# Reading a Helical Binding Site: A Nanobody Against a DUF4440 Domain

One glutamate stands out on this target. It sits on a helix among alanines and a leucine, a negative charge in a mostly greasy patch, so a binder must satisfy the charge and cover the grease together.

The target is a DUF4440 domain-containing protein from Streptomyces: MTHSPTLPPAATPGEAPTVELAEAAWLEAMTAGPDPMRPLLHPECVVVHSPVGRIDGVDAFLEHTARMGRITEIEAFDVTVQRFDGVAIVSCLQEMHIVYIPDATPFVVQAAVTRVWVPDGDGWLLAHMQLARRQPPG

The binder is a nanobody, and its starting sequence is: QVQLVESGGGLVQPGGSLRLSCVASGFTGYPLSTNWFRQAPGKEREFVAGVLFIIDYTYYADSVKGRFTVSRDDAKNTVYLQMNSLKPEDTGVYYCKRRELGVPEPLWGQGTQVTVSS

Structure prediction before any mutation:
Amino acid sequence: MTHSPTLPPAATPGEAPTVELAEAAWLEAMTAGPDPMRPLLHPECVVVHSPVGRIDGVDAFLEHTARMGRITEIEAFDVTVQRFDGVAIVSCLQEMHIVYIPDATPFVVQAAVTRVWVPDGDGWLLAHMQLARRQPPG
Amino acid sequence: QVQLVESGGGLVQPGGSLRLSCVASGFTGYPLSTNWFRQAPGKEREFVAGVLFIIDYTYYADSVKGRFTVSRDDAKNTVYLQMNSLKPEDTGVYYCKRRELGVPEPLWGQGTQVTVSS
Repeated sequence: MTHSPTLPPAATPGEAPTVELAEAAWLEAMTAGPDPMRPLLHPECVVVHSPVGRIDGVDAFLEHTARMGRITEIEAFDVTVQRFDGVAIVSCLQEMHIVYIPDATPFVVQAAVTRVWVPDGDGWLLAHMQLARRQPPG
Repeated sequence: QVQLVESGGGLVQPGGSLRLSCVASGFTGYPLSTNWFRQAPGKEREFVAGVLFIIDYTYYADSVKGRFTVSRDDAKNTVYLQMNSLKPEDTGVYYCKRRELGVPEPLWGQGTQVTVSS
């Protein structure tokens, strides 16, 4: 008798079991809104919001995201993961499709992004993120 | 053969309850999320509720918060939508959408009809 592959066990709430899964969870959470982002964020997470010239903690970042609009699509590409003892650093290029409140104005935000993940139990929490606007080549 | 099949829809009176099922079969990847959407005639498809599998986290549209509950049965590869205190404005075709790690396109079911009327 052969067994079909089963789903991996669900991670503990607020924890993703690998940094690659944490990245996937983060991108999914961004399109779902600020509610599912919060359990992925370290309570001391810092977001460097370079276009607005602010350094935000968790609450300020989530409040801004909730008032900004809805991210309808997000793609991360050219992804690099560096693993060190106690930290993983993810660097990528990112395209976000946003519909801004109140006028439903569509924009595409193109960024170079750094996300720093730290261990928490058997999973990972986002401890730092920086976004820099970019112009794609060509 | 990857399939995503919704079931459990039907006709119910206002204030009633239904439980929808979203059964996944043929998947070989790691599941990321399942989200429920609905579409009333002549309207855009709208988000209802979802689960982010990796961290076992459920989330809801404001219009259904407190009335609808998402749950999962991993052994059956099934996500449920428990719909309580149903209103006529909940009427529509309900779809589930599933994403898996490393699969660029999400998978959609064919939908199940929910009708709430007196």

Residues are numbered sequentially along each chain as shown, not by an antibody scheme. Every structure and every binding effect here is computed; none has been measured.

The glutamate is E28. In the starting model, binder residues L32 and S33 (CDR1), L52 (CDR2) and R99 (CDR3) all touch it, and R99 forms a salt bridge with it. Elsewhere, CDR2 residues I54 and I55 cover greasy target surface, while Y57 and Y59 reach target residues around D35 and P36. This design is the first parent. Each trial changes the current parent, and a variant replaces it only when its predicted binding is stronger.

## Trial 1: L101→G

Problem: L101 lies in CDR3. The substitution L101→G removes its whole greasy side chain. Can the loop do without it?

Solution: The substitution is predicted to be severely damaging, and the parent stays. L101 makes only light contact with target L21 and A24, but with G101 the model no longer places this residue reliably. A likely reason is that glycine offers no side chain to cover a greasy surface and leaves the loop more flexible.

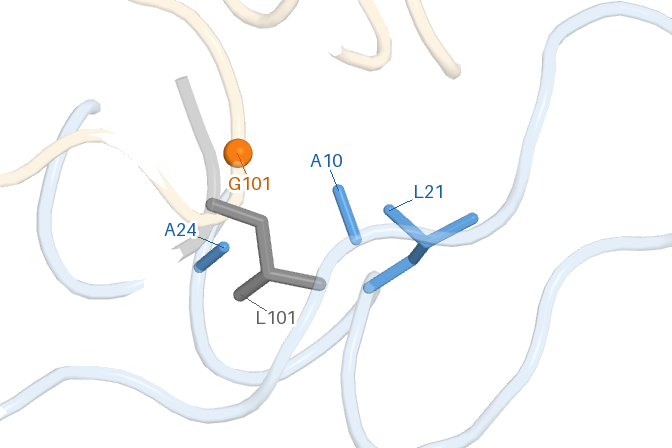
Close-up of L101→G, with the old side chain in gray, the new one in orange and target residues A10, L21 and A24 in blue. Here and below, any dashes link polar atoms that lie close in one sampled model; the text follows the consensus of the predictions, so the two can differ.

## Trial 2: L32→I

Problem: L32 sits in CDR1. L32→I keeps the size and greasiness but moves the branch closer to the backbone. Does so small a change matter?

Solution: Predicted binding is stronger, so I32 is carried forward. L32 rests against target E28 alone; I32 touches both A24 and E28. The pose shifts as well, with N35 gaining a hydrogen bond to E28 and L101 now covering L21. The branched shape probably suits this spot better, though the shift may contribute.

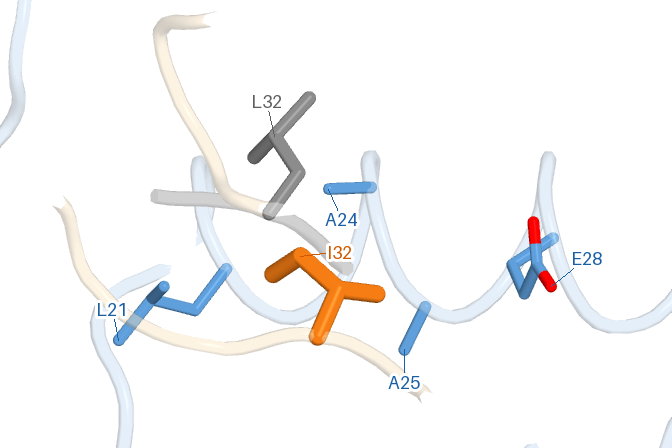
Close-up of L32→I, with target residues L21, A24, A25 and E28 drawn.

## Trial 3: I55→F

Problem: I55, in CDR2, is a mid-sized greasy residue. I55→F swaps it for a larger aromatic ring. Is more surface better?

Solution: No: predicted binding is much weaker, and the parent is kept. I55 contacts target P39 and L40. F55 keeps both and adds G14 and E15, while I54 gains A16. The contact list therefore doesn't explain the loss. The pose moves, so one possibility is that the ring is too bulky here.

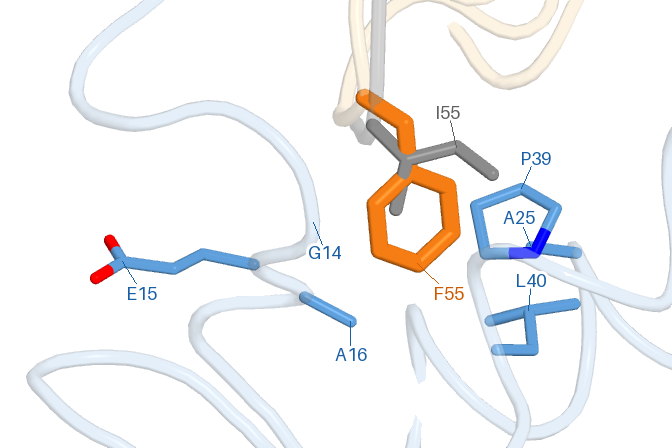
Close-up of I55→F, the old binder laid onto the new pose, with target residues G14, E15, A16, A25, P39 and L40 drawn.

## Trial 4: S33→K + I55→R + Y57→W + L101→V

Problem: Four substitutions arrive together. S33→K in CDR1 and I55→R in CDR2 bring in positive charge, Y57→W in CDR2 enlarges an aromatic, and L101→V in CDR3 trims a greasy side chain. Can the interface absorb them all?

Solution: The set is predicted to be highly damaging and is dropped. In the parent, S33 hydrogen-bonds to target E28, I55 covers P39 and L40, Y57 hydrogen-bonds to D35 and lies against P36 and P39, and L101 covers P8 and L21. None of the four replacements is placed reliably. The trial can't say which one is to blame.

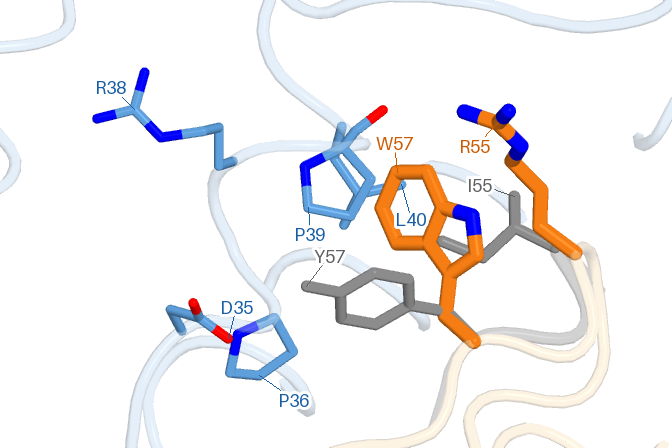
Close-up of Y57→W and I55→R, the variant laid onto the earlier design's pose, with target residues D35, P36, R38, P39 and L40 drawn.

## Trial 5: Y57→E

Problem: Y57 is a CDR2 aromatic. Y57→E replaces its ring with a short, negatively charged side chain. What happens at this edge of the site?

Solution: Predicted binding falls sharply, and the parent remains. Y57 hydrogen-bonds to target D35 and rests on P36 and P39, whereas E57 has no dependable placement. The likely reason is charge: glutamate would bring a second negative group near D35, and it has no ring to lay on the prolines.

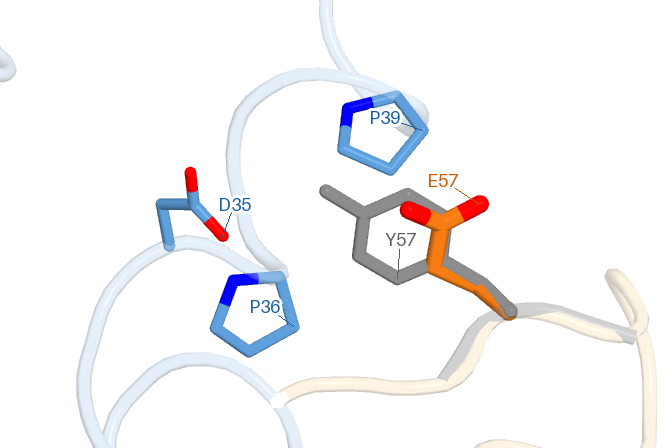
Close-up of Y57→E, the variant laid onto the earlier design's pose, with target residues D35, P36 and P39 drawn.

## Trial 6: L101→F

Problem: CDR3 residue 101 is tested again, this time with a larger greasy side chain: L101→F. Is there room for a ring?

Solution: The substitution is predicted to be advantageous, and F101 joins the parent. L101 covers target P8 and L21; F101 gives up P8 but reaches L7, A10, E20, L21 and A24. The broad, greasy ring probably covers more of this largely nonpolar surface.

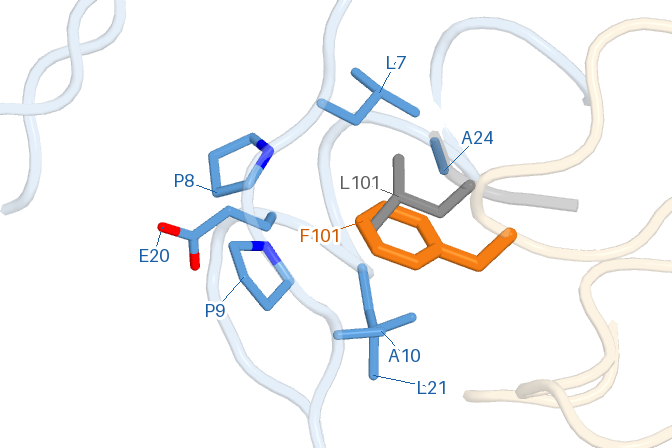
Close-up of L101→F, with target residues L7, P8, P9, A10, E20, L21 and A24 drawn.

## Trial 7: Y57→Q

Problem: Y57→Q puts an uncharged polar side chain in CDR2. Without the negative charge of glutamate, is losing the ring acceptable?

Solution: It isn't, according to the model: predicted binding is far weaker, and Y57 stays. The tyrosine lies against target P36 and P39, but Q57 keeps only P39. F101 also loses its contact with L7. The missing aromatic surface is the probable cause.

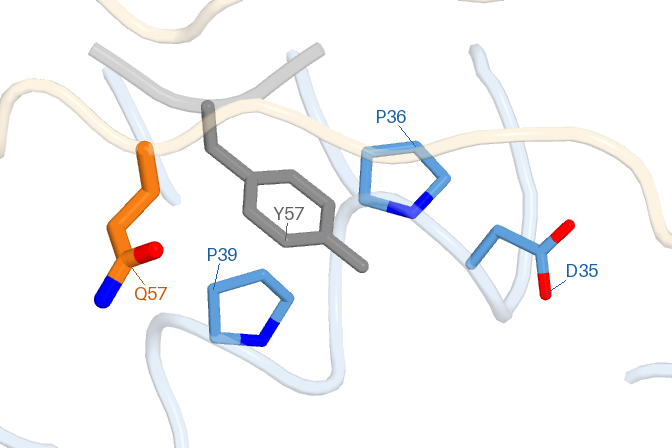
Close-up of Y57→Q, with target residues D35, P36 and P39 drawn.

## Trial 8: Y30→I + I54→V + Y57→F + P104→K

Problem: Y30→I in CDR1 removes a ring, I54→V in CDR2 trims a greasy side chain, Y57→F in CDR2 removes only a hydroxyl, and P104→K in CDR3 adds a positive charge. What is the net effect?

Solution: Predicted binding is stronger, and all four substitutions are carried forward. K104 forms a salt bridge with target E75, where P104 had no lasting contact. F57 keeps P36 and P39 and adds D35. V54 holds L21 and A25 but loses P17, and I30 only grazes L21. With the shifted pose, binder K65 also pairs with D35, while F101 loses L7. The new charge pairs may help, but no single change can take the credit.

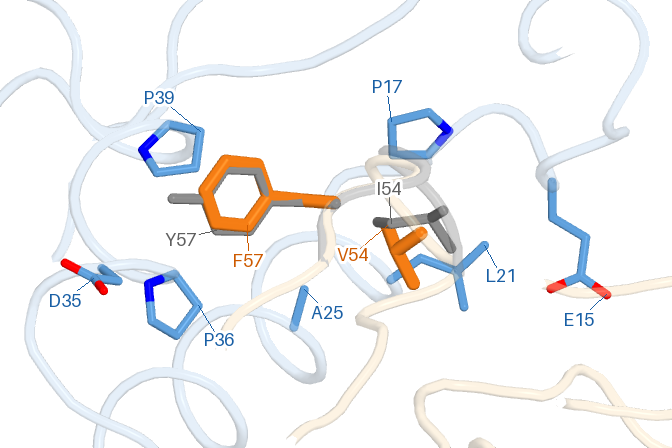
Close-up of I54→V and Y57→F, the old binder laid onto the new pose, with target residues E15, P17, L21, A25, D35, P36 and P39 drawn.

## Trial 9: I55→V

Problem: I55→V shortens the CDR2 side chain by one carbon and keeps it greasy and branched. Does that carbon count?

Solution: Barely, if at all: predicted binding is about the same, and the parent keeps I55. Both side chains cover target P39 and L40, which fits the neutral result.

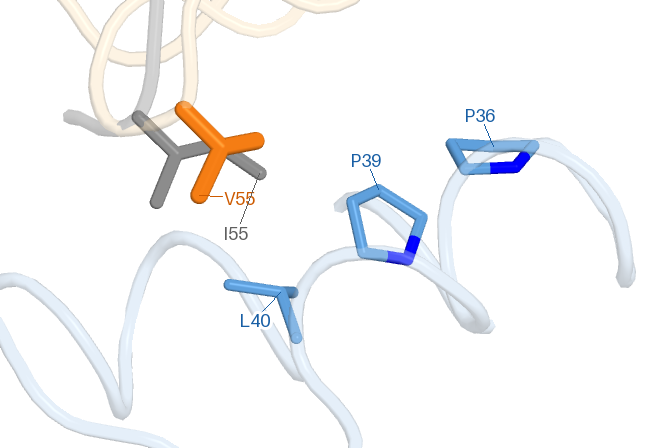
Close-up of I55→V, with target residues P36, P39 and L40 drawn.

## Trial 10: P31→H + I32→M + L52→V + F57→I

Problem: P31→H and I32→M alter CDR1, while L52→V and F57→I alter CDR2. Three of the four exchange one greasy side chain for another. Is greasiness enough?

Solution: Together they are predicted to be severely damaging, and the parent stands. M32 trades target E28 for L27, V52 loses A25, and I57 keeps P36 but not D35 or P39. H31 just grazes E28. The pose moves, costing N35 its hydrogen bond to E28, I55 its hold on P39 and F101 its hold on L21. Shape probably matters as well as greasiness, but the individual effects can't be separated.

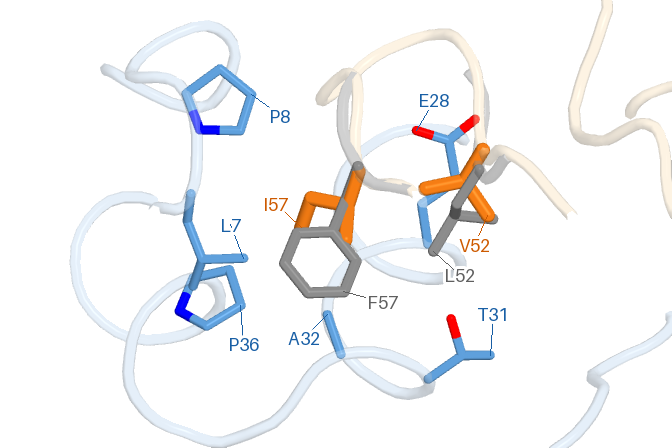
Close-up of F57→I and L52→V, the old binder laid onto the new pose, with target residues L7, P8, E28, T31, A32 and P36 drawn.

## Trial 11: S33→K

Problem: S33→K, tested alone, puts a long positive side chain in CDR1, close to the negatively charged E28. Will opposite charges attract?

Solution: Predicted binding is much weaker, and S33 is retained. S33 hydrogen-bonds to target E28. K33 instead forms a salt bridge with E73 and a hydrogen bond to the backbone of T72. In the shifted pose, the backbones of F53 and V54 bond to E28 and I30 gains E20, but N35 loses E28, L52 loses A25 and V54 loses L21. The long charged side chain probably favors a different, poorer arrangement.

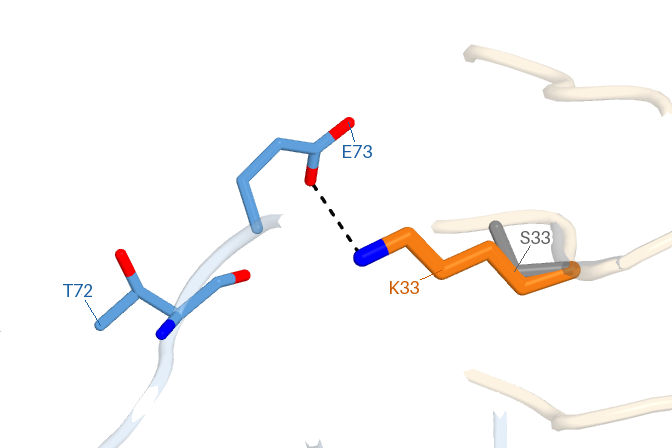
Close-up of S33→K, the old binder laid onto the new pose, with target residues T72 and E73 drawn.

## Trial 12: I30→R + P31→Y + I55→L + K104→H

Problem: I30→R and P31→Y change CDR1, I55→L moves a branch in CDR2, and K104→H replaces a lysine in CDR3. Can the parent take all four?

Solution: The combination is predicted to be very damaging and is rejected. H104 still touches target E75 but loses the salt bridge. L55 keeps P39 and L40, R30 merely brushes A11 instead of L21, and Y31, like P31, finds no lasting contact. The pose shifts too. Losing the charge pair may contribute, but the blame can't be assigned.

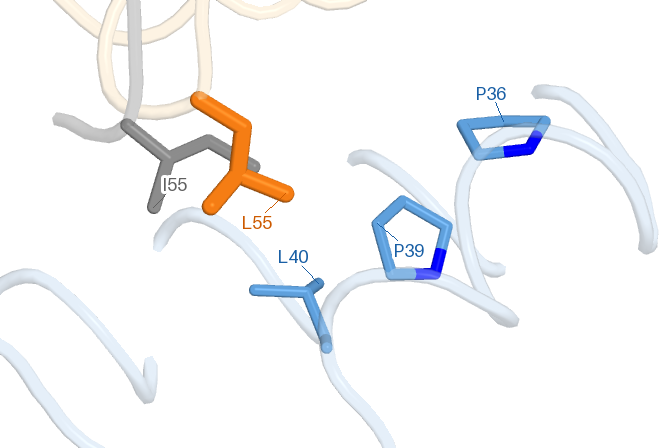
Close-up of I55→L, with target residues P36, P39 and L40 drawn.

## Trial 13: N35→R + F53→N + D56→L + Y59→M

Problem: N35→R adds charge in CDR1. In CDR2, F53→N swaps greasy for polar, D56→L does the reverse, and Y59→M removes a ring. Do the gains cover the costs?

Solution: They don't: predicted binding is far weaker, and the parent is unchanged. R35 gains a salt bridge with target E28 and a hydrogen bond to T31, and L56 finds P13. But M59 keeps A32 without P36, L52 loses A25, and I55 and F57 both lose P39. N53 has no steady contact, as before. New polar bonds evidently don't ensure a better overall fit.

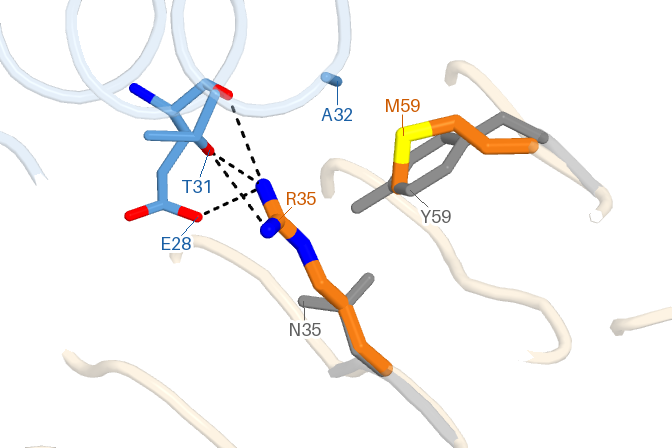
Close-up of Y59→M and N35→R, the old binder laid onto the new pose, with target residues E28, T31 and A32 drawn.

## Trial 14: I30→S + P31→L + Y59→F + K104→R

Problem: I30→S and P31→L exchange polarity in CDR1, Y59→F drops a hydroxyl in CDR2, and K104→R preserves positive charge in CDR3. Is this gentler set acceptable?

Solution: Predicted binding is weaker, though not drastically, and the parent holds. F59 still covers target A32 and P36, R104 still pairs with E75, S30 still grazes L21, and L31 has no lasting contact. The pose shifts, but these contacts don't explain the loss.

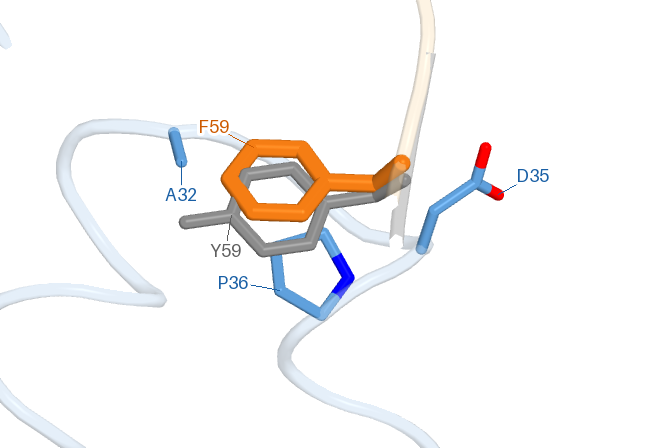
Close-up of Y59→F, with target residues A32, D35 and P36 drawn.

## Trial 15: F57→R

Problem: F57→R puts a long positive side chain in CDR2, near the target's negative D35. Can charge replace the ring?

Solution: The substitution is predicted to be highly damaging, and F57 stays. The phenylalanine touches target D35, P36 and P39; R57 keeps only P39 and forms no salt bridge with D35. Losing the aromatic surface is the likely cost.

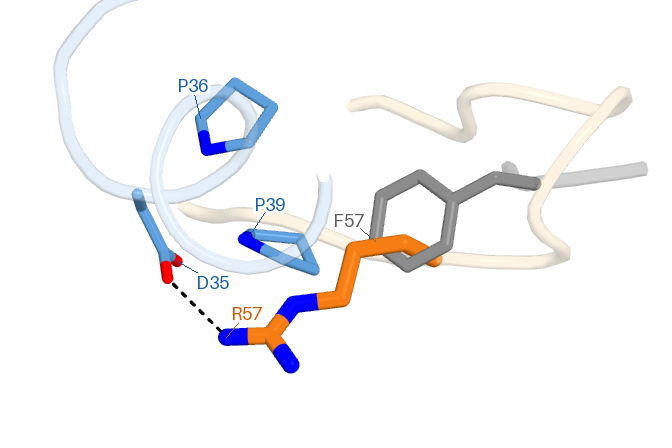
Close-up of F57→R, with target residues D35, P36 and P39 drawn.

## Trial 16: I32→L + F57→Y + R99→K + E100→S

Problem: I32→L in CDR1 and F57→Y in CDR2 restore starting residues. In CDR3, R99→K keeps the positive charge and E100→S removes a negative one. Does the mixture hold up?

Solution: Predicted binding is weaker, so the parent remains. Y57 keeps target D35, P36 and P39 and adds a hydrogen bond to the backbone of D35. However, L32 loses E28, and K99 touches E28 without the salt bridge R99 makes. S100, like E100, has no steady contact. Weaker engagement of E28 may be the reason, but the effects are not isolated.

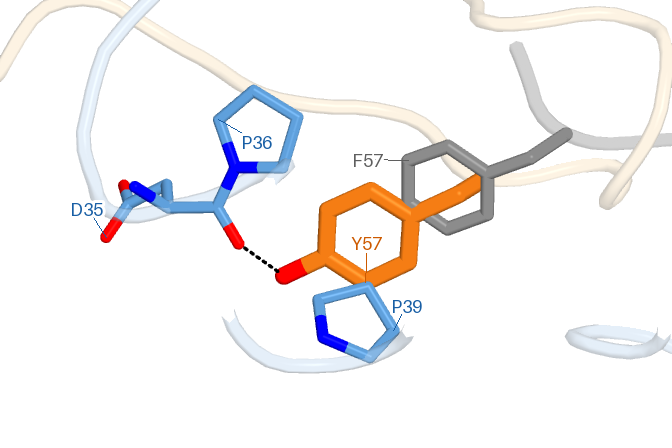
Close-up of F57→Y, with target residues D35, P36 and P39 drawn.

## Trial 17: G29→S

Problem: G29→S adds a small polar side chain to CDR1. Can it find something useful to do?

Solution: It is predicted to be tolerated, with binding about the same, and the parent keeps G29. The glycine has no lasting target contact, and S29 just brushes P5. Despite a shift in pose, so slight a contact would be expected to change little.

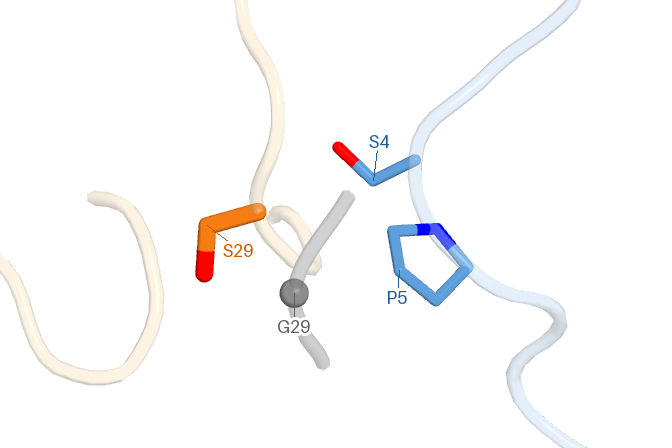
Close-up of G29→S, with target residues S4 and P5 drawn.

## Trial 18: E100→R

Problem: E100→R reverses a charge in CDR3. Does the target notice?

Solution: Hardly: predicted binding is essentially unchanged, and E100 stays. Neither side chain has a steady contact with the target, which fits the neutral result.

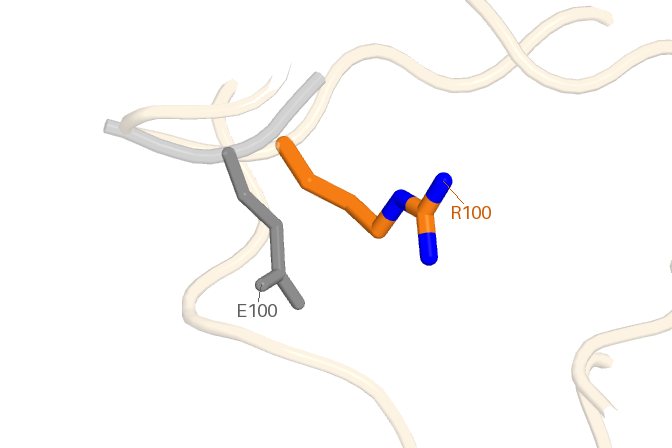
Close-up of E100→R, with no target residue close enough to be drawn.

## The Resulting Design

The best design is the parent set in trial 8. It carries Y30→I, L32→I, I54→V, Y57→F, L101→F and P104→K, and its predicted binding is far stronger than that of the start: QVQLVESGGGLVQPGGSLRLSCVASGFTGIPISTNWFRQAPGKEREFVAGVLFVIDFTYYADSVKGRFTVSRDDAKNTVYLQMNSLKPEDTGVYYCKRREFGVKEPLWGQGTQVTVSS

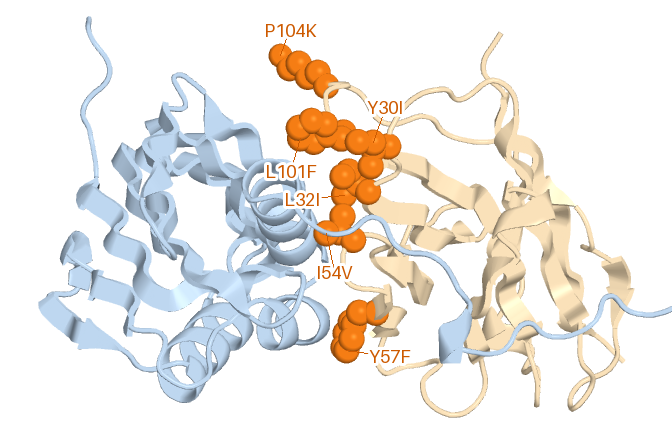
The whole final complex, with the target in pale blue, the binder in pale orange and the side chains that differ from the start as orange spheres.

## What This Target Wants from a Binder

The predictions favor meeting E28 with a compact polar group and a positive charge. S33 and N35 hydrogen-bond to it and R99 forms a salt bridge. Lysine at 33 is harmful by itself; changes at 35 and 99 appear only in weaker mixtures, so their own effects remain uncertain.

Around that charge, the models favor well-shaped greasy side chains. Position 32 prefers isoleucine to leucine in the one direct test. Position 101 favors phenylalanine over leucine, and glycine should be avoided. Position 55 accepts isoleucine or valine, but phenylalanine is a poor choice. L52 and V54 also cover the helix, though neither position is tested alone.

Position 57 calls for an aromatic ring against P36 and P39. Glutamate, glutamine and arginine each fail there alone. Phenylalanine is present in the best design, but its advantage over tyrosine isn't isolated. Y59 covers A32 and P36 nearby, and losing its ring is a risk seen only in a mixture.

At the edges, K104 pairs with E75 and K65 with D35. Positive charge looks useful there, although its separate value is unproven. Positions 29 and 100 tolerate the single changes tried, so they offer freedom rather than obvious gains. Above all, the predictions favor keeping the whole arrangement: a new contact is worth little if the pose gives up several others.